Interviewer: The target is the protease inhibitor Inh from Burkholderiaceae: MKILKSIPLGCALIVFSHSVGAFSHSFNGEWDWRDAPISRTFSVDLKQHGRKLRGQYCAVAQNGNRVDCDDEENSNIEGDIDAAGQSATVSFSSFFGAKNGKAKIKMSDGRLIWHIIKNPTGGEFYAPSDAILDRH

The starting binder is a nanobody, numbered sequentially along its chain: QVQLQESGGGLVQPGGSLRLSCAASGFTSNVVSMSWVRQAPGEGREWVSSINVDIDDTYYADSVKGRFTIARDNVKNTLYLLMDSLKSDDTAVYYCARLSYIGGRLRISWGQGTQVTVSS

This is the structural model for those sequences.
């Protein structure tokens, strides 16, 4: 008889998610700071469309007393991926009113390297100056 | 899905008192901390007070120490901010925020806010 008794495999859809990728390079996804100090966390959700990069970070400091995060899909990171496809220079703001920050995001050995080039101003921000992030 | 709903704001004269409440609806899990954050017109967000859920440690911004008290009722799943000796500088929308682990990542939830206006 037909067949596929153990099929409720939604896995075919999951495979499409992982393997299909509408993008030429894989900055997409959720990234977490590997070796954050005990009192801090930092994560970045990135979406790549062609050479455009947009994203949102969540930066937590002081054991959760400072939460520079948003609970909606509001991007606070945007920029362009360079011609070599391995890095991007992005503008970013904090969720506490600091604006006009600049950061370099680089793909290296399957990890995401975050480095602030210019601190945002006009408010507080809790993104780290440097972080090496792993895919979640 | 968890939602945070603030209440208790209003118009009050300088020197007055208010108690803000933040009721959480839905499932509560893996909460790290809860906070009050305020935003005055034309300004960025300003952290006011936090409570760490595990150890019940409380923290206050210098601008509100001695005047405001944060408290949590675990049975009602409600966060409070007791505000005494209110000043015009305390005029703002007050937001409740909850930091929790969801899917192995820290996520923030914000309430809709409640207006506090201190004026004579």
């Amino acid at each position: 008889m037909k067949i596929l008794k153990s099929i409720p495999l939604g896995c075919a859809l999951i495979v499409f998610s992982h393997s299909v990728g509408a993008f030429s390079h894989s900055f997409n996804g959720e990234w977490d700071w590997r070796d954050a100090p005990i009192s801090r966390t930092f994560s970045v959700d990135l979406k790549q469309h062609g050479r455009k990069l947009r994203g949102q970070y969540c930066a937590v400091a002081q054991n959760g007393n400072r939460v520079d995060c948003d609970d909606e899909e509001n991007s606070n990171i945007e920029g362009d991926i360079d011609a070599a496809g391995q890095s991007a220079t992005v503008s970013f703001s904090s969720f506490f009113g600091a604006k006009n920050g600049k950061a370099k995001i680089k793909m290296s050995d399957g990890r995401l390297i975050w480095h602030i080039i210019k601190n945002p101003t006009g408010g507080e921000f809790y993104a780290p100056s440097d972080a090496i992030l792993d895919r979640h | 899905q968890v939602q945070l709903q603030e209440s208790g704001g209003g118009l009050v004269q300088p020197g007055g008192s208010l108690r803000l409440s933040c009721a959480a609806s839905g499932f509560t899990s893996n909460v790290v901390s809860m906070s009050w954050v305020r935003q005055a017109p034309g300004e960025g967000r300003e952290w006011v007070s936090s409570i760490n859920v595990d150890i019940d440690d409380t923290y206050y911004a210098d601008s509100v120490k001695g005047r405001f008290t944060i408290a949590r009722d675990n049975v009602k799943n409600t966060l409070y901010l007791l505000m005494d000796s209110l000043k015009s500088d305390d005029t703002a929308v007050y937001y409740c925020a909850r930091l929790s682990y969801i899917g192995g990542r820290l996520r923030i939830s914000w309430g809709q806010g409640t207006q506090v206006t201190v004026s004579s």

Designer: All structures and effects on binding here are computed estimates, untested by experiment.

Interviewer: The first step swaps the binder's Arg105 to Thr and Ile108 to Met, both in CDR3. True or false: predicted binding stays about equal?

Designer: Arg105 forms salt bridges with the target's Glu30, Asp32 and Asp45, hydrogen-bonds to Ser43 and the Trp31 backbone, and leans on His136. Ile108 rests against target Val67, Cys69, Asp70 and Asp71. False: predicted binding is far worse. No reliable bound arrangement emerges, and either swap could be responsible. The starting design remains the parent, the best so far.

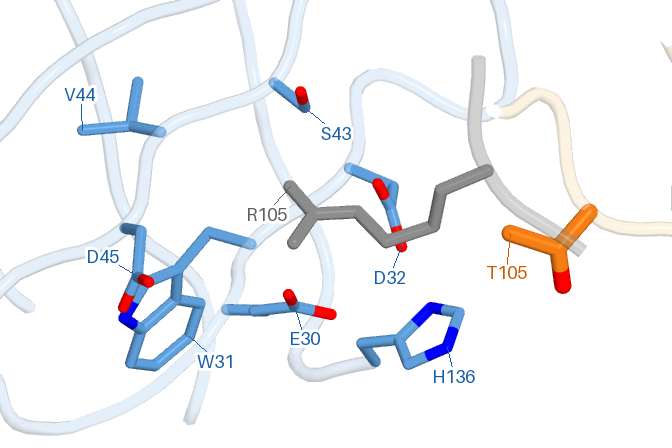
Arg105 to Thr, with the old side chain gray, the new one orange, and target residues including Glu30, Asp32 and Asp45 blue. These views use one predicted model apiece and draw its polar contacts as dashes; some don't hold up in repeat predictions, and the text doesn't count them.

Interviewer: What affinity change is expected from Arg107 to Tyr in the binder's CDR3?

Designer: Arg107 only grazes target Glu30. A large decrease is expected, with no dependable model of the complex. So faint a contact doesn't explain the loss, though a positive charge may suit this acidic neighborhood.

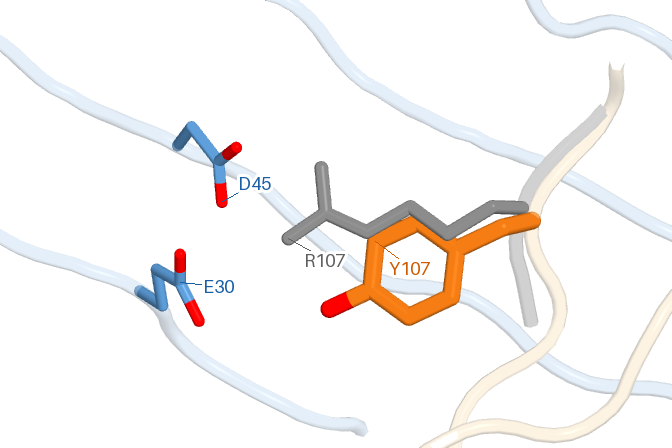
Arg107 to Tyr, overlaid on the parent's pose, with target Glu30 and Asp45.

Interviewer: Would swapping the binder's Ile108 to Phe leave binding unaffected?

Designer: Ile108 lies against target Val67 and the stretch from Cys69 to Asp71. No, predicted binding drops sharply. The variant finds no convincing placement, perhaps because the ring is too bulky for that spot.

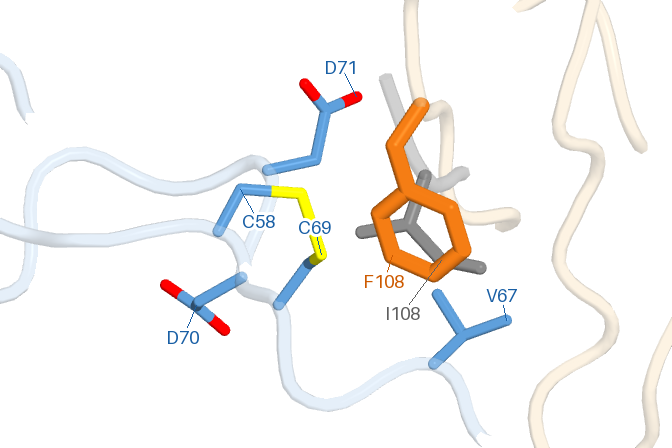
Ile108 to Phe, with target Cys58, Val67, Cys69, Asp70 and Asp71.

Interviewer: What do the binder swaps Ser50 to Thr and Gly103 to Asp together do to affinity?

Designer: Ser50, in CDR2, touches target Asn65, and Gly103, in CDR3, brushes target His136. The pair raises predicted affinity, making this the new parent. Thr50 keeps the Asn65 contact, while Asp103 hydrogen-bonds to His136 through its own backbone. The added methyl may improve packing, or replacing glycine may steady the loop, but neither swap can be credited alone.

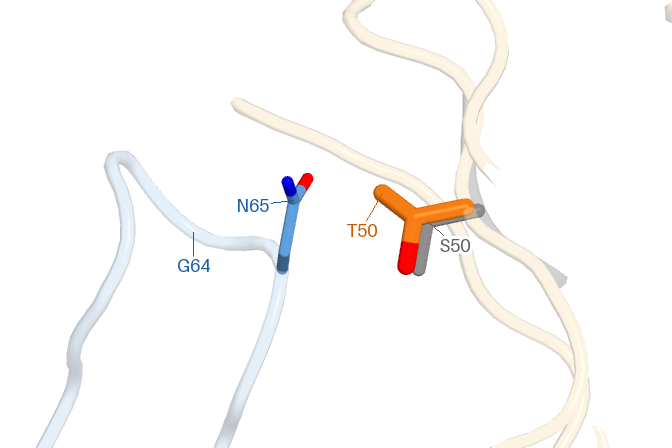
Ser50 to Thr, with target Gly64 and Asn65.

Interviewer: Suppose I claim that swapping the new parent's Ile108 to Arg gives about equal binding. True or false?

Designer: Ile108 still touches target Val67, Cys69, Asp70 and Asp71. False: modeled binding is far worse, and the bound position becomes uncertain. The nearby aspartates might seem to invite arginine, but the site probably needs compact, nonpolar packing.

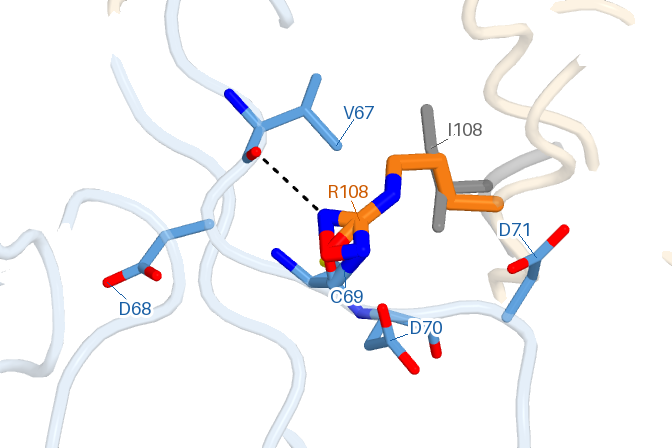
Ile108 to Arg, with the target stretch from Val67 to Asp71.

Interviewer: What change is expected from Arg107 to Tyr now that the binder carries Thr50 and Asp103?

Designer: Arg107 has the same marginal contact with target Glu30. Again a large decrease in affinity is expected, without a credible complex. The parent's swaps apparently don't offset whatever this one costs.

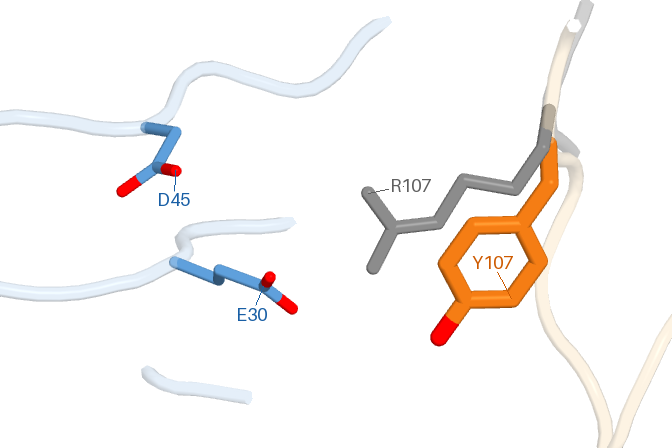
Arg107 to Tyr, with target Glu30 and Asp45.

Interviewer: Is it true that swapping only the binder's Arg105 to Ser leaves binding unaffected?

Designer: Arg105 pairs with the target's acidic cluster of Glu30, Asp32 and Asp45. No, computed binding falls steeply, and no trustworthy pose remains. Serine is short and neutral, so it presumably cannot reach those carboxylates or balance their charge.

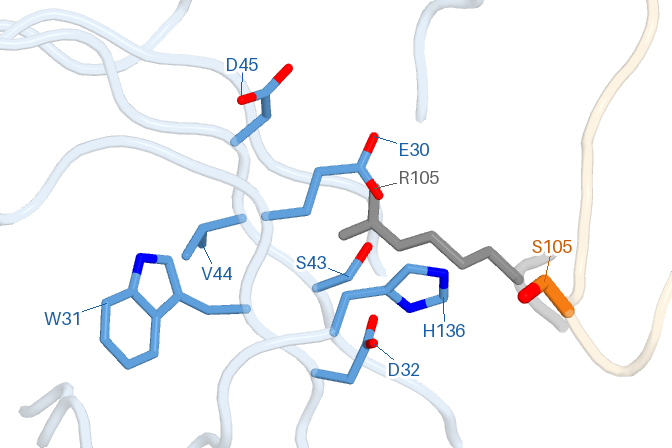
Arg105 to Ser, with target residues including Glu30, Trp31, Asp32 and Asp45.

Interviewer: What does Arg107 to Trp in the binder do to affinity?

Designer: The arginine just reaches target Glu30. The swap greatly reduces predicted affinity and leaves the binder without a clear placement. Tyrosine and tryptophan both remove a charge and add a rigid ring system, and the contacts cannot tell us which matters.

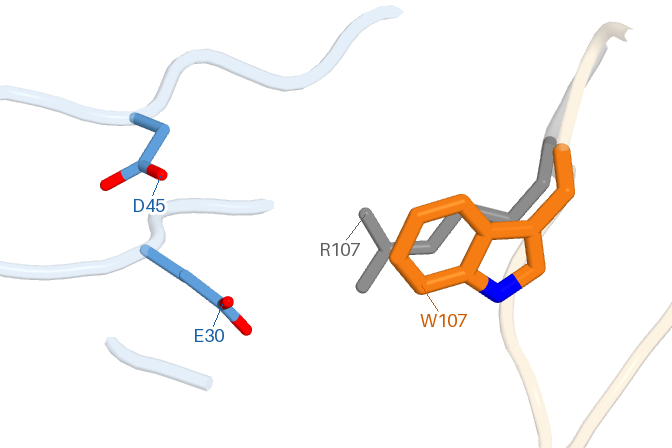
Arg107 to Trp, with target Glu30 and Asp45.

Interviewer: The next step is Leu106 to Ala in the binder's CDR3. True or false: it binds about as well as the parent?

Designer: Leu106 sits against target Thr41 and Val60. False: it is predicted to bind far better, and becomes the parent. Ala106 only skims those residues and target Cys58, but contacts appear elsewhere. Binder Tyr101 hydrogen-bonds to Thr41, binder Leu99 meets target Gly64, and framework Arg45 makes a backbone-to-backbone hydrogen bond with target Phe96. Leucine may have been a wedge, keeping the surfaces from settling together.

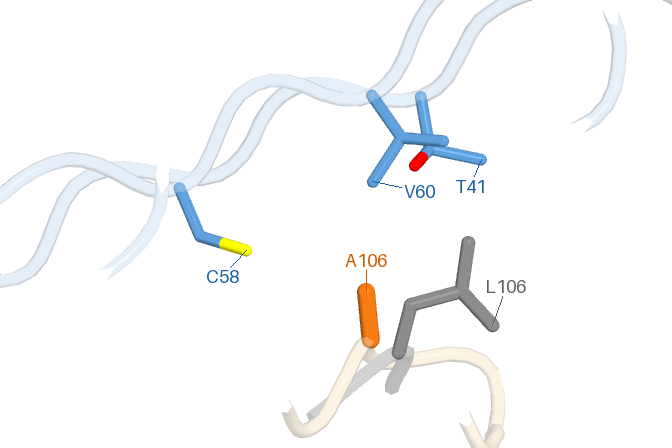
Leu106 to Ala, with target Thr41, Cys58 and Val60.

Interviewer: What is the expected affinity change for the binder swaps Tyr59 to Val and Ile108 to Leu?

Designer: Tyr59, in CDR2, leans on target Asn65, and Ile108 covers its usual patch. A decrease is expected, so neither is kept. Val59 still touches Asn65, while Leu108 holds target Val67 and Cys69 but loses Asp70 and Asp71.

In the binder's framework, Arg45 and Trp110 lose their hydrogen bonds to the backbones of target Phe96 and Cys69, and Trp47 stops packing against Asn65. Binder Arg45 gains a salt bridge to target Asp70, and binder Asn52 and Asp103 gain hydrogen bonds to target Asn63 and His136, apparently without compensating. Leucine's different branching may fit less well, but the swaps aren't separated.

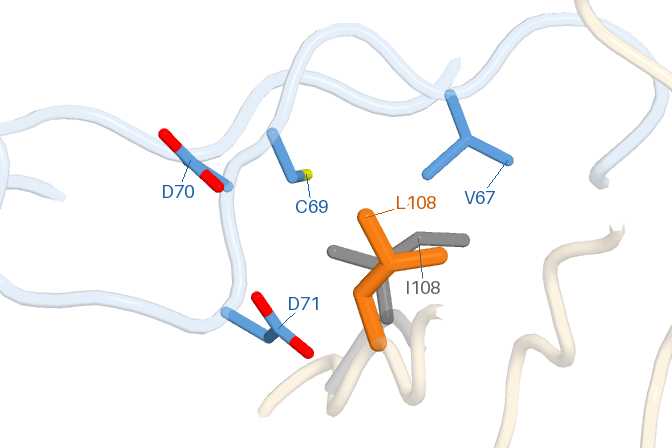
Ile108 to Leu, with target Val67, Cys69, Asp70 and Asp71.

Interviewer: Would Thr50 to Asn with Tyr101 to Trp in the binder leave binding unaffected?

Designer: Thr50 touches target Asn65 and hydrogen-bonds to its backbone. Tyr101, in CDR3, both packs and hydrogen-bonds with target Thr41. No, predicted binding drops, and the parent stays. Asn50 still touches and bonds to Asn65, though no longer to its backbone, and Trp101 keeps only the packing with Thr41.

Binder Asn52 and Asp103 gain hydrogen bonds to target Asn63 and His136. However, binder Arg45 loses its backbone bond to target Phe96, and binder Trp47 and Ile108 lose packing with target Asn65 and Asp71, respectively. The larger side chains may disturb the seating, though either could be the cause.

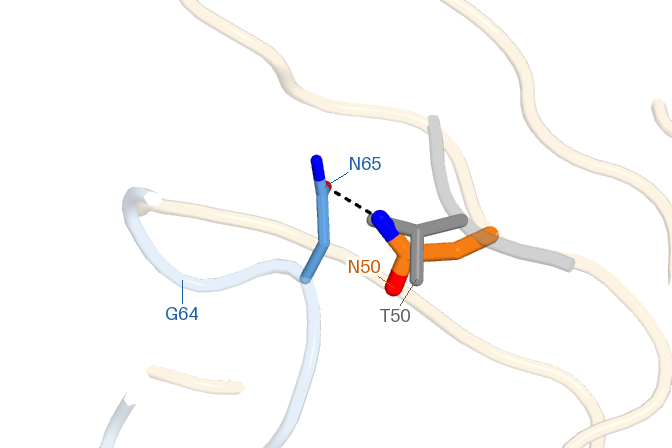
Thr50 to Asn, with target Gly64 and Asn65.

Interviewer: What does swapping the binder's Arg105 to Lys do to affinity?

Designer: Arg105 bridges target Glu30, Asp32 and Asp45, bonds to the Trp31 backbone and touches His136. Lysine greatly reduces predicted affinity. It retains only the packing and salt bridge with Glu30. Charge alone seems insufficient: arginine's flat guanidinium group can span partners that lysine's amine apparently cannot.

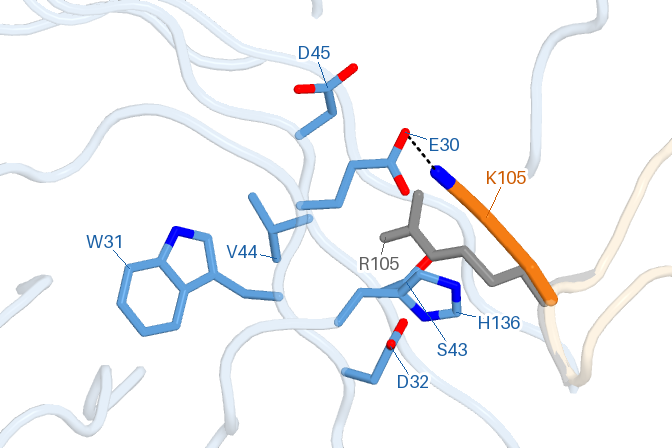
Arg105 to Lys, with target residues including Glu30, Asp32, Asp45 and His136.

Interviewer: True or false: with Ile108 to Val, the binder holds the target about as well as the parent does?

Designer: Ile108 contacts target Val67, Cys69, Asp70 and Asp71. False: predicted binding is better, and this becomes the parent. Val108 touches the same residues, so the contacts don't explain the gain. Valine keeps isoleucine's branch next to the backbone while shedding a carbon, which may ease crowding.

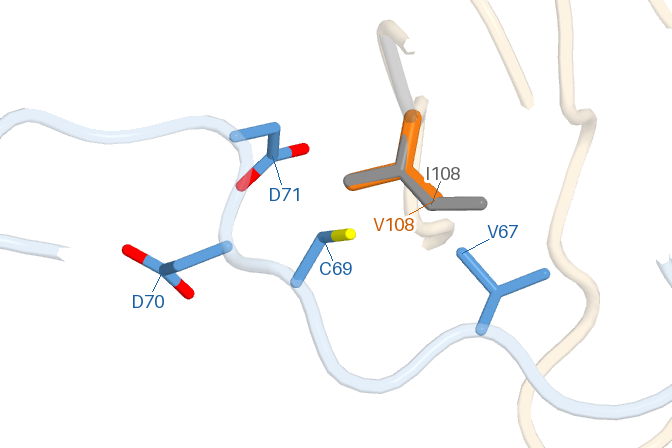
Ile108 to Val, with target Val67, Cys69, Asp70 and Asp71.

Interviewer: What affinity change is expected when the binder goes from Val108 to Met?

Designer: Val108 spans that whole patch. A large decrease is expected, so valine stays. Met108 keeps target Val67 and Cys69 but loses Asp70 and Asp71, as leucine does. That suggests a preference for a short, beta-branched shape, beyond mere hydrophobicity.

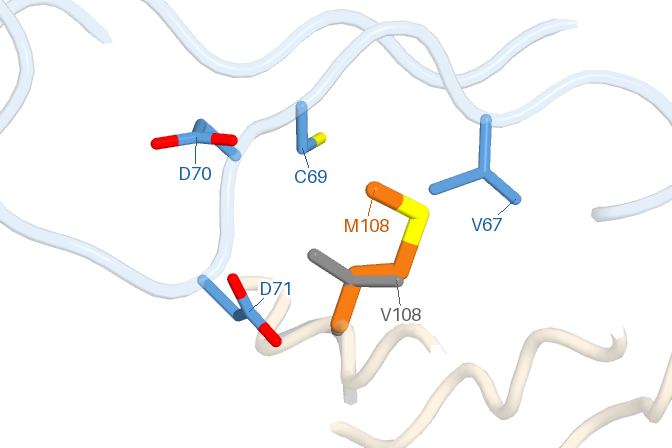
Val108 to Met, with target Val67, Cys69, Asp70 and Asp71.

Interviewer: Is binding unaffected by Ser35 to Arg in the binder's CDR1?

Designer: Ser35 makes only glancing contact with target Gly64 and Asn65. No, modeled binding drops a long way. Arg35 hydrogen-bonds to the Gly64 backbone and presses against target Val67, so the contacts alone don't account for it. Squeezing in a long, charged side chain may cost more than those contacts return.

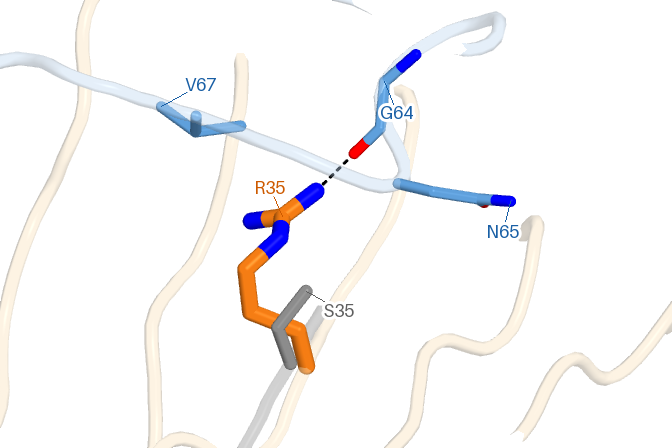
Ser35 to Arg, with target Gly64, Asn65 and Val67.

Interviewer: What does Asp103 to Tyr in the binder do to affinity?

Designer: In this parent, Asp103 is scarcely in contact with target His136. Predicted affinity stays about the same, and the parent is retained. Tyr103 likewise only brushes His136, suggesting that this side chain contributes little directly.

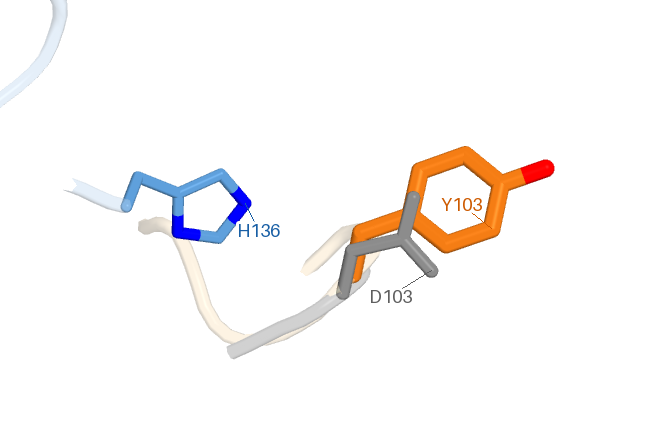
Asp103 to Tyr, with target His136.

Interviewer: Which design comes out best overall?

Designer: The one carrying Ser50 to Thr, Gly103 to Asp, Leu106 to Ala and Ile108 to Val. It is predicted to bind far better than the start, with a confidently modeled interface. Its sequence is: QVQLQESGGGLVQPGGSLRLSCAASGFTSNVVSMSWVRQAPGEGREWVSTINVDIDDTYYADSVKGRFTIARDNVKNTLYLLMDSLKSDDTAVYYCARLSYIDGRARVSWGQGTQVTVSS

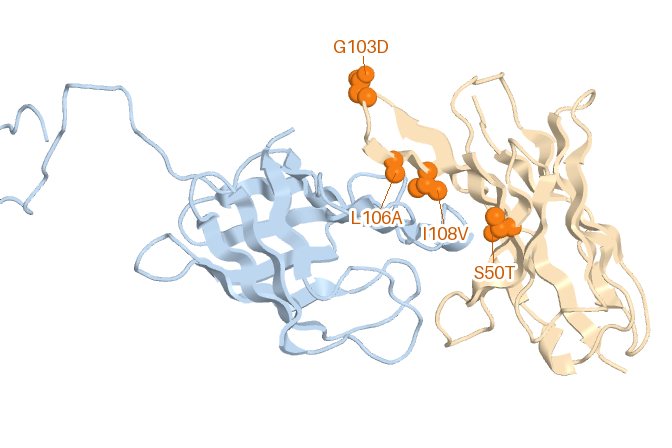
The final complex, with the target pale blue, the binder pale orange, and side chains that differ from the start as orange spheres.

Interviewer: So what does this target want from a binder?

Designer: The predictions favor arginine at binder position 105, facing target Glu30, Asp32 and Asp45, where even lysine falls far short. At 108 they favor a compact, beta-branched side chain against target Val67 and Cys69 to Asp71, with valine ahead of isoleucine. Alanine beats leucine at 106, and Arg107 is worth keeping despite its faint contact.

Binder Thr50, Tyr59 and Tyr101 appear to suit target Asn65 and Thr41, though that evidence comes from paired swaps, while 103 accepts aspartate or tyrosine. The modeled interface also rests on binder residues never varied here: Ser33 and Leu99 near target Gly64, and framework Val37, Arg45, Trp47 and Trp110, which between them engage target Phe96 and the stretch from Asn65 to Asp71.

The predictions argue against long or bulky side chains at binder position 108, tyrosine or tryptophan at 107, and arginine at 35. Overall, they favor preserving the CDR3 arginines while trimming the nonpolar side chains beside them.